Side-chain changes in a minibinder against a bacterial DUF4440 protein

The target is a bacterial protein containing a DUF4440 domain, and the sequence used here may be just one domain of it. The site lies mostly on β-strands, with a few adjoining loops, and presents a mixture of aromatic, aliphatic and polar side chains.

Target sequence: MAAHRPEECDLHIFDAIKTKDLEAAVALYETNATFFLESGEVATGQAAIREALRGWMALEDPQFTTPLQVFFNADQDLAILRGSWTAIAKGPDGAPTKIAGKNIEVVRRQPDGTWRFVIDHPRGAD

The binder was a helical miniprotein of 66 residues that, at the outset, the model could not place on the target with confidence.

Starting sequence: NRASPEERAEFEREIERLRRRAERKGLSRRIRRSFEIVVRFARQQLGRSADAVEPAFGLMEFLLDS

Modelled complex:
């Protein structure tokens, strides 16, 4: 599922979470992208990002609670995305917990016209 | 709206301050590359959309603290 507009990168990540499609989520990232972990560390590159995304794939009911904001650069080949989201996380005992964050990302237009994440910080605007 | 010469000079001083922090921390090559991408984006937003400049500085700081 390719993104044809910058904000679709964020929408398609939540679609991948809903369908539990890890490789669809990975495909939304450039191979050299950076992803901010919940620990505060940064995952760099496809293998590390795939491992980070495994945890995110377990979330239920991901939703953006405000319209995604898109800020293009002058050449319109980069954009910053900002949004607010909620999701349901479950512990080993099965108790649901609502979590939330405010994301900020950088996405880049590819040669084929689709868009991919360069930087993804799910809580970067908290 | 284009940034004034004073606004551009202040922006560049802040970028240089953040770059010196990055050098002191010894950030990985990939994190440095992401930092520079955000710098380029922020420069292009000066005079076009002030709404994007502040988030870009925020992301630069997060990359420095990673």
């Amino acid at each position: 599922m390719a993104a044809h507009r910058p904000e679709e990168c964020d929408l398609h990540i939540f679609d991948a979470i809903k369908t539990k499609d890890l490789e669809a989520a990975v495909a939304l990232y450039e191979t050299n992208a950076t992803f901010f972990l919940e620990s505060g560390e940064v995952a760099t590159g496809q293998a590390a990002i795939r491992e980070a995304l495994r945890g995110w794939m377990a979330l239920e009911d991901p939703q953006f609670t405000t319209p995604l904001q898109v800020f293009f650069n002058a050449d319109q080949d980069l954009a910053i995305l900002r949004g607010s989201w909620t999701a349901i996380a479950k512990g080993p005992d099965g108790a649901p917990t609502k979590i939330a964050g405010k994301n900020i990302e950088v996405v880049r237009r590819q040669p084929d016209g689709t868009w991919r994440f360069v930087i993804d910080h799910p809580r970067g605007a908290d | 709206n284009r940034a004034s010469p004073e606004e551009r000079a202040e922006f560049e001083r802040e970028i240089e301050r953040l770059r010196r922090r990055a050098e002191r921390k010894g950030l990985s090559r990939r994190i440095r590359r992401s930092f520079e991408i955000v710098v380029r984006f922020a420069r292009q937003q000066l005079g076009r959309s002030a709404d994007a400049v502040e988030p870009a500085f925020g992301l630069m700081e997060f990359l420095l603290d990673s």

All structures and outcomes below were computed, so they are predictions of binding and not measurements. Each step altered the working design, meaning the best binder so far, and was compared with it. Mutations are always in the binder, and target residues are identified as such.

1. Asp51Glu was predicted to be neutral. The mutation lengthened an acidic side chain in helix 3 by one methylene group. Whereas the starting design had no reliable placement, Glu51 was modelled against target Phe71. That contact brought no clear advantage, and the mutation was set aside.

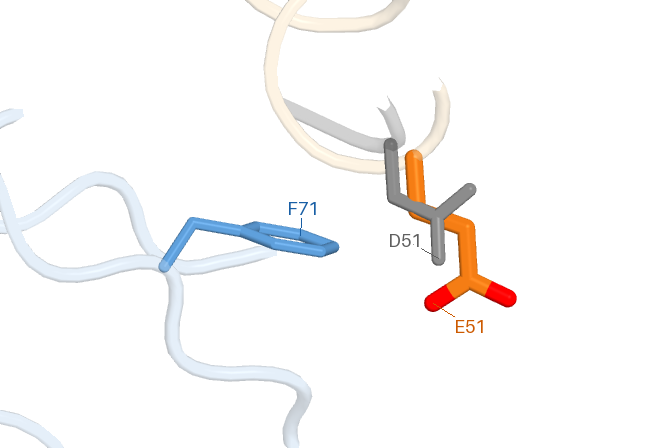
Asp51Glu beside target Phe71, with the old side chain in gray, the new one in orange and target residues in blue. These views use one predicted model apiece and draw its polar contacts as dashes; the text counts only contacts that most of the models share.

2. Gln45Val left predicted affinity essentially unchanged. It exchanged a polar amide in helix 2 for a small, branched hydrocarbon. The binding mode was uncertain with either residue, so there were no dependable contacts to compare. Gln45 stayed.

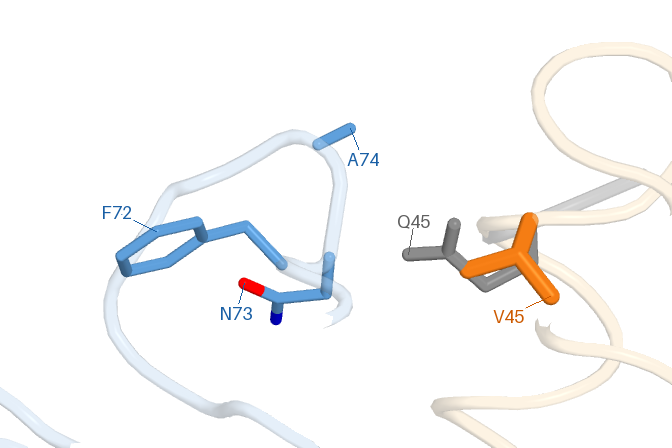
Gln45Val with target Phe72, Asn73 and Ala74.

3. Ile37Asn was disfavored by the calculation. This helix 2 position went from hydrophobic to polar, and neither version had a settled pose. Asparagine is costly to bury and forms helices relatively poorly. Either property could have mattered, and the mutation was dropped.

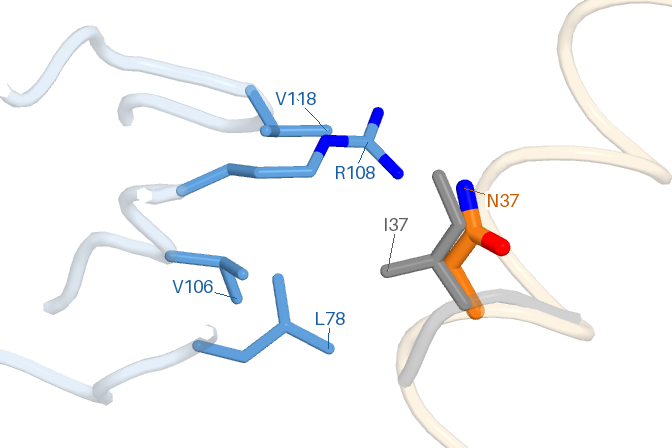
Ile37Asn with target Leu78, Val106, Arg108 and Val118.

4. Leu63Gln was expected to hurt binding. Glutamine suits a helix well, so the loss of hydrophobic surface near the end of helix 3 was a more plausible cause than damage to the helix. With both placements uncertain, this remained a guess. Leucine was retained.

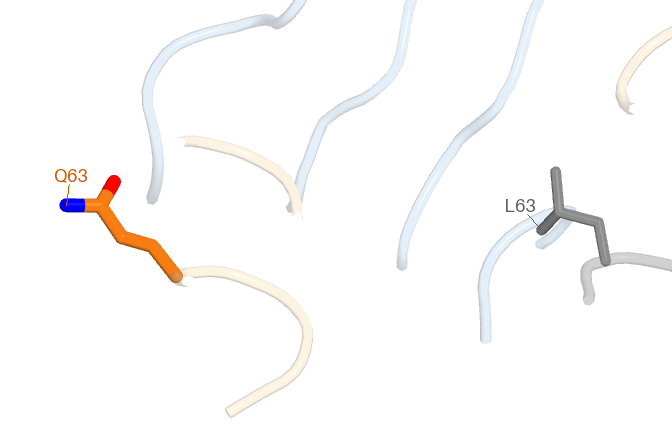
Leu63Gln, with the old binder laid onto the new pose and no target residue close enough to be drawn.

5. With Ile37Val, predicted affinity decreased. Valine preserved the greasy, β-branched character of isoleucine but was one carbon shorter, and the binder still lacked a reliable pose. Together with the asparagine result, this suggested that position 37 needed size as well as hydrophobicity. The working design did not change.

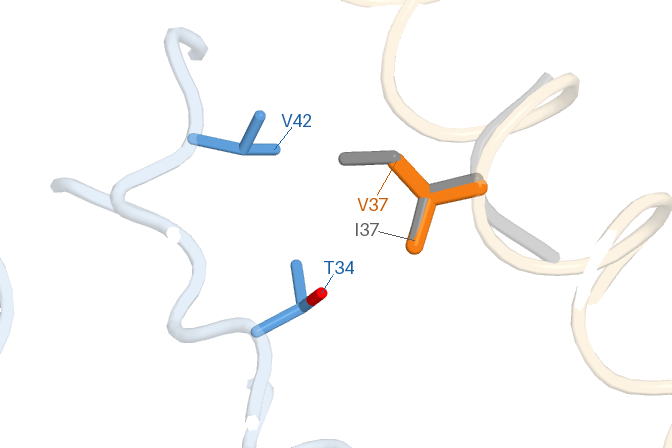
Ile37Val near target Thr34 and Val42, with the old binder laid onto the new pose.

6. Arg30Ser/Gln44Lys/Leu63Val was predicted to be deleterious. The set removed one positive charge from helix 2, added another farther along, and shortened a hydrophobic side chain in helix 3. No trustworthy contacts were available before or after, and the decline could not be assigned to any single change. All three were discarded.

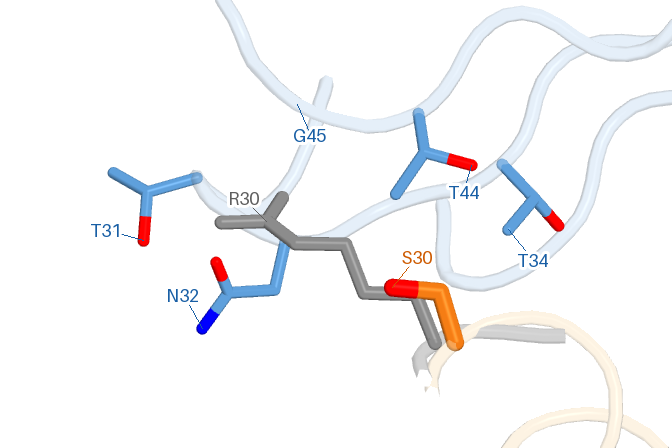
Arg30Ser with target Thr31, Asn32, Thr34, Thr44 and Gly45.

7. Gly58Met was favored by the calculation. The binder now took up a credible pose, with Met58 in helix 3 resting against target Ile104. Glycine has no side chain to pack and tends to destabilize helices, so replacing it may have both supplied a hydrophobic contact and steadied the helix. This variant became the working design.

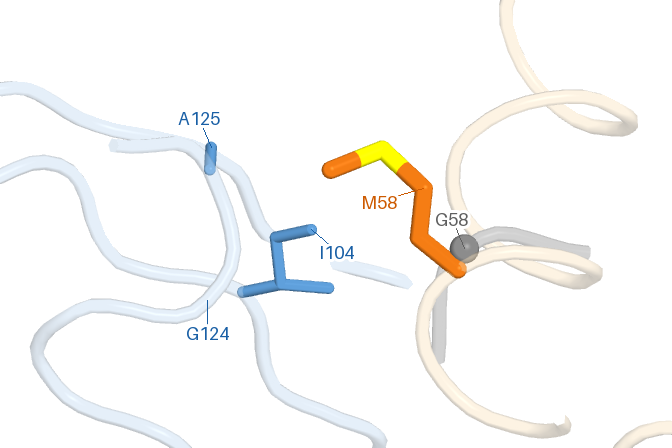
Gly58Met with target Ile104, Gly124 and Ala125.

8. Ile37Leu produced a large increase in predicted affinity. Ile37 had lain against target Leu78, and leucine kept that contact while also reaching target Val118. Elsewhere, binder Arg48 gained a hydrogen bond to the backbone of target Phe72 and packed against target Ala74. Hydrogen bonds from binder Arg30 to target Asn32 and from binder Gln44 to target Asn73 were lost. Leucine is the same size as isoleucine but branches farther from the backbone, which probably suited both the helix and this aliphatic patch. It was carried forward.

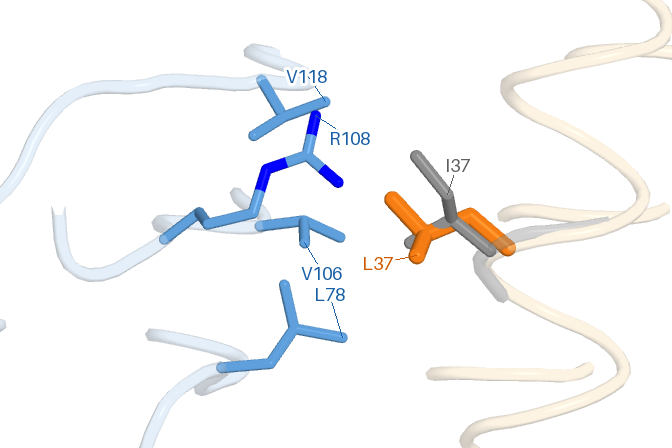
Ile37Leu with target Leu78, Val106, Arg108 and Val118.

9. Arg48Lys/Glu54Lys/Ala56Arg was strongly disfavored by the calculation. The model could no longer place the binder reliably. Arg48, in the loop before helix 3, had been contacting target Phe72 and Ala74, while Glu54 and Ala56 had grazed target Arg82 and Ile80, respectively. New positive charges near a target arginine may have been repulsive, but the effects of the three mutations could not be separated. None was kept.

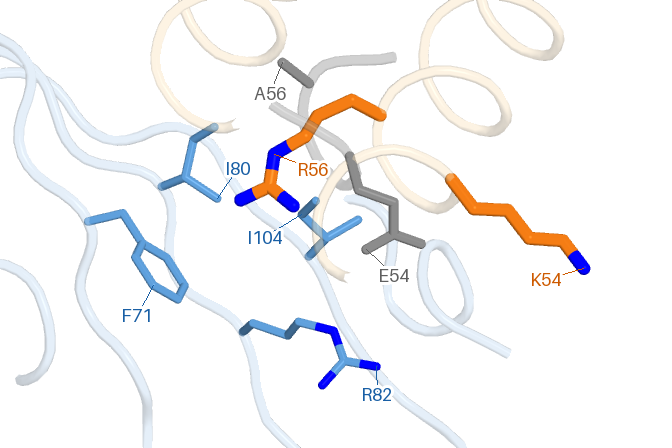
Ala56Arg and Glu54Lys with target Phe71, Ile80, Arg82 and Ile104.

10. Ser66Ala lowered predicted affinity. The C-terminal serine had sat against target Val42, whereas alanine made no consistent contact and the binder adopted a different pose. The contacts did not explain why removing one hydroxyl should move the whole binder. Serine remained.

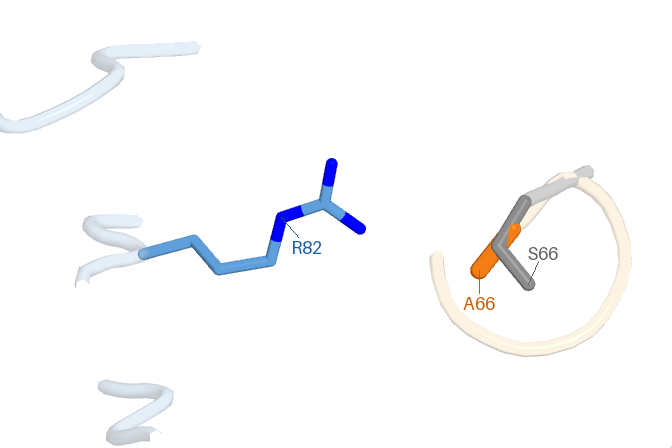
Ser66Ala with target Arg82, the old binder laid onto the new pose.

11. Pro55Ala was expected to hurt. In helix 3, the proline ring had fitted against target Ile80, Arg82 and Ile104, which the smaller alanine only brushed. Binder Leu59 picked up target Ile80, but helix 2 lost its hydrogen bonds from Arg30 to the target Thr44 backbone and from Ser34 to target Thr34, along with Ile31's packing on target Val42. In this background, the ring apparently helped to seat the binder, and it was retained.

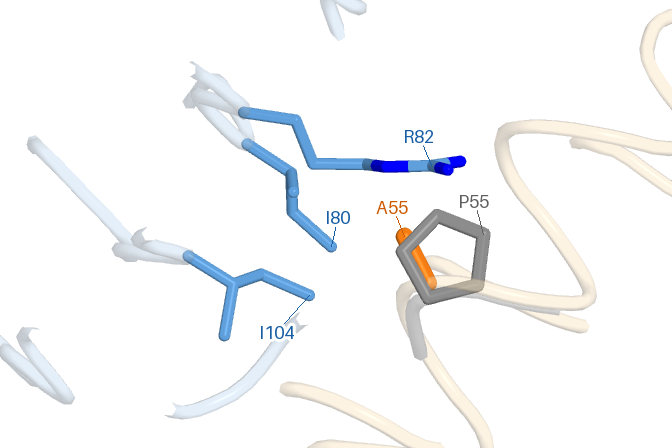
Pro55Ala with target Ile80, Arg82 and Ile104.

12. Ser34Glu/Asp51Glu/Phe62Gln was predicted to be beneficial. In helix 2, Glu34 preserved serine's hydrogen bond to target Thr34 and its packing on target Ile119. Glu51, like the aspartate, lay against target Phe71. In helix 3, Gln62 kept phenylalanine's contacts with target Phe36, His121 and Gly124, and added hydrogen bonds to that histidine and to the glycine's backbone. Meanwhile, binder Arg30, Ile31 and Leu37 lost contacts with target Thr44, Val42 and Val118, respectively. An amide able to both pack and hydrogen-bond offered an attractive explanation, but it was never tested alone. All three mutations entered the working design.

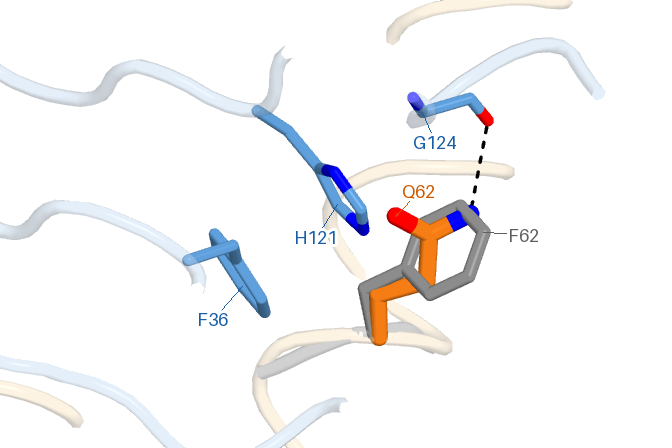
Phe62Gln with target Phe36, His121 and Gly124.

13. Gln44Glu made little difference to predicted affinity. Both side chains reached from helix 2 to form a hydrogen bond with the backbone of target Ala74. Each carries an oxygen that can accept such a bond, which may explain why the added charge was tolerated. With nothing gained, Gln44 stayed.

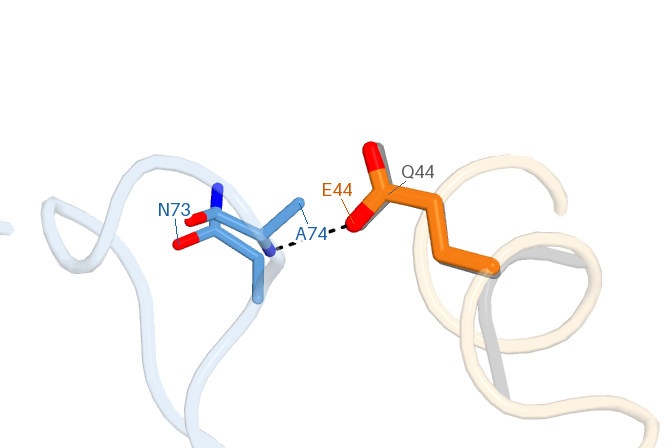
Gln44Glu with target Asn73 and Ala74.

14. Glu51Phe was predicted to be highly deleterious. Glutamate had packed against target Phe71, but the new ring made only glancing contact with it, and binder Met58 lost its hold on target Ile104. Two neighboring aromatic rings do not necessarily stack well. This position seemed better suited to a less bulky, acidic residue, and Glu51 was kept.

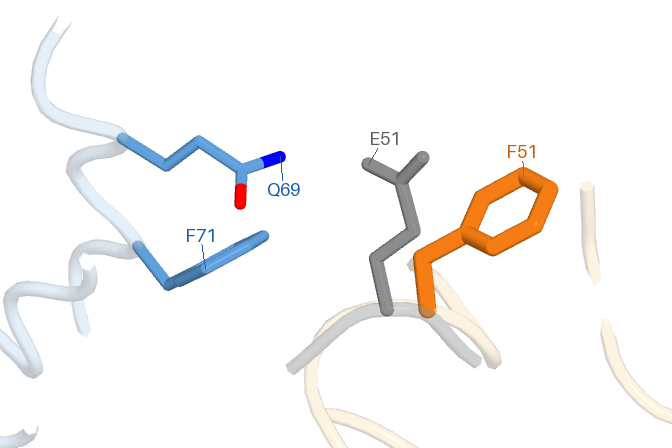
Glu51Phe with target Gln69 and Phe71.

15. Ala52Trp caused a sharp fall in predicted affinity. Both residues touched target Phe71, but the large indole was accompanied by changes along helix 3 and beyond. Binder Pro55 left target Ile104, Leu63 reached target Ile119, and Ser66 traded target Val42 for target Phe36. The likely problem was too much bulk where a methyl group sufficed. The mutation was rejected.

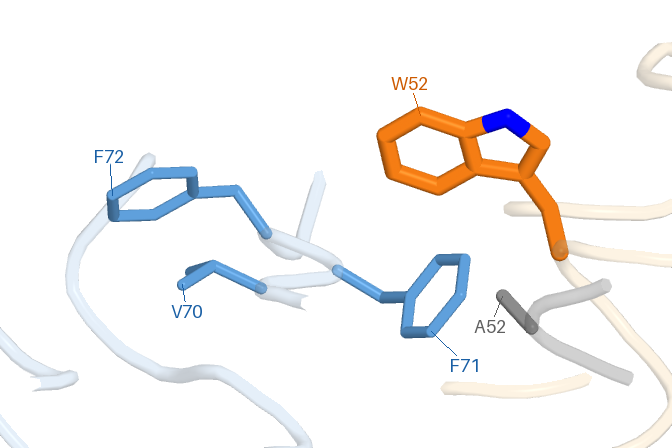
Ala52Trp with target Val70, Phe71 and Phe72.

16. Ile31Tyr was expected to hurt considerably. Isoleucine, in helix 2, had only skimmed target Thr34, Val42 and Thr44, while tyrosine packed properly against the valine. Binder Phe41 also gained target Ala79, but Pro55 lost target Ile80. The ring may have improved its local contact at the expense of the overall fit, although these changes did not readily explain so large a drop. Ile31 remained.

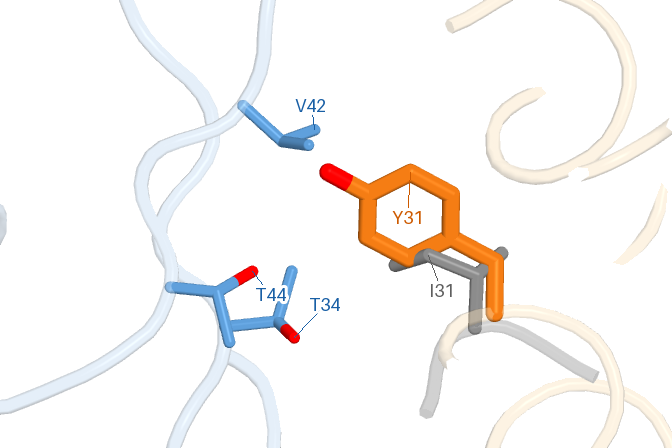
Ile31Tyr with target Thr34, Val42 and Thr44.

17. Glu34Asp/Ala56Gly/Leu63Glu was heavily disfavored by the calculation. No reliable pose survived. Previously, Glu34 had engaged target Thr34 and Ile119, Ala56 had lightly touched target Ile80, and Leu63 had rested on target Phe36. Aspartate and glycine are both poorer helix formers than the residues they replaced, and Glu63 put a charge where a hydrophobic contact had been. Any of these could have contributed, and the set was discarded.

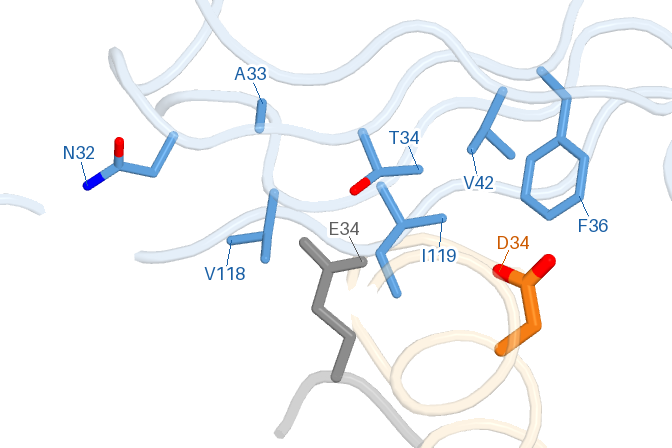
Glu34Asp with target Thr34, Phe36, Val42 and Ile119 among its neighbors, the variant laid onto the earlier design's pose.

18. Met58Thr was predicted to be roughly neutral. Methionine had touched target Ile104 and Ala125, and threonine kept only the isoleucine. Binder Leu59 and Leu63 gained target Ile80 and Ile119, respectively, while Pro55 lost target Ile80 and Ile104, and Ser66 moved from target Val42 to Phe36. These exchanges may have balanced out. The result suggested that the benefit over glycine depended more on having a side chain to meet target Ile104 than on methionine's length. Met58 stayed.

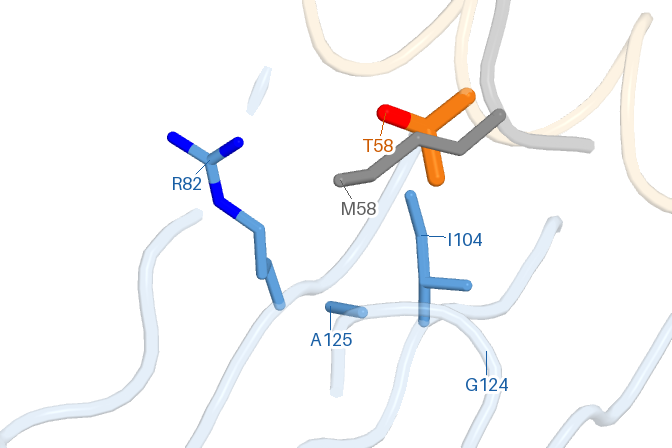
Met58Thr with target Arg82, Ile104, Gly124 and Ala125.

19. Pro55Ala, now made in the design containing Glu34, Glu51 and Gln62, increased predicted affinity. Proline had packed against target Ile80 and Ile104, whereas alanine settled against target Phe71. Binder Glu51 gained a salt bridge with target Arg82, Leu63 reached target Ile119, and Ser66 shifted from target Val42 to Phe36. Removing the ring may have let helix 3 sit differently, a shift that could pay off once the longer Glu51 was available to reach the arginine. That would account for the opposite result in step 11, though the other two background changes could also have mattered. The mutation was kept.

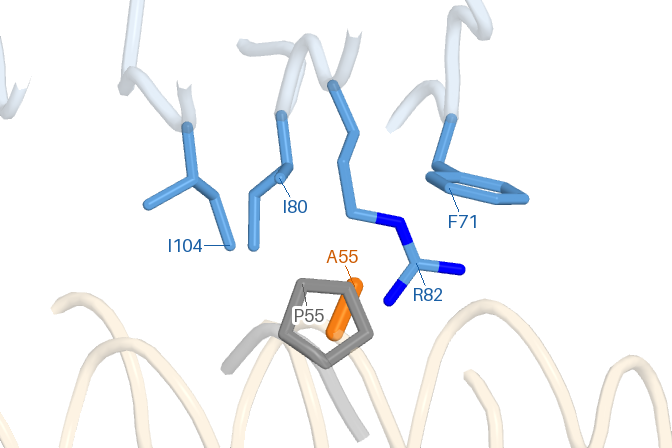
Pro55Ala with target Phe71, Ile80, Arg82 and Ile104.

The best design overall carried Ser34Glu/Ile37Leu/Asp51Glu/Pro55Ala/Gly58Met/Phe62Gln. Its predicted binding was far better than that of the starting design, and its interface was modelled with confidence.

Final sequence: NRASPEERAEFEREIERLRRRAERKGLSRRIRREFELVVRFARQQLGRSAEAVEAAFMLMEQLLDS

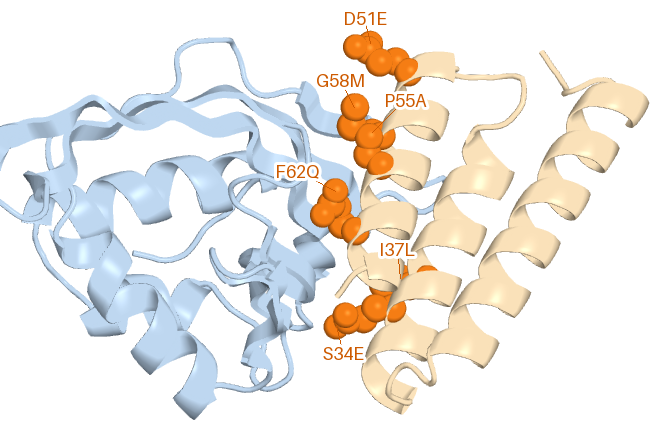
The final complex, with the target in pale blue, the binder in pale orange and the side chains that differ from the start as orange spheres.

For this target, the predictions favored a hydrophobic center contributed by binder helices 2 and 3. Position 37 did best with leucine against target Leu78, while Phe41 lay across target Phe71, Phe72, Asn73 and Ile80. Position 58 needed a side chain to meet target Ile104, with methionine and threonine serving about equally. Leu59 covered target Ile104 and Ile119, and Leu63 covered target Phe36 and Ile119. Beside target Phe71, small alanines were favored at position 52 and, in the later background only, at position 55.

Around that center, the best model used polar side chains with specific partners. Binder Glu51 and Glu54 formed salt bridges with target Arg82, and Glu51 also hydrogen-bonded to target Gln69. Glu34 bonded to target Thr34, and Gln62 to target His121. Arg30, Gln44 and Gln45 reached the target backbone at Asn32, Ala74 and Phe72, respectively, with glutamate an acceptable alternative at position 44. Several of these roles rested on the modelled contacts alone, without an isolating mutation.

The calculations argued against large aromatic residues at binder positions 31, 51 and 52, asparagine or valine at 37, glycine at 58, glutamine at 63 and alanine at 66. Added positive charge near target Arg82 was also suspect, though it was tried only in combination. Above all, they favored side chains that fitted the binder's overall placement, so a new local contact did not ensure better predicted binding, and a mutation rejected in one background could be favored in another.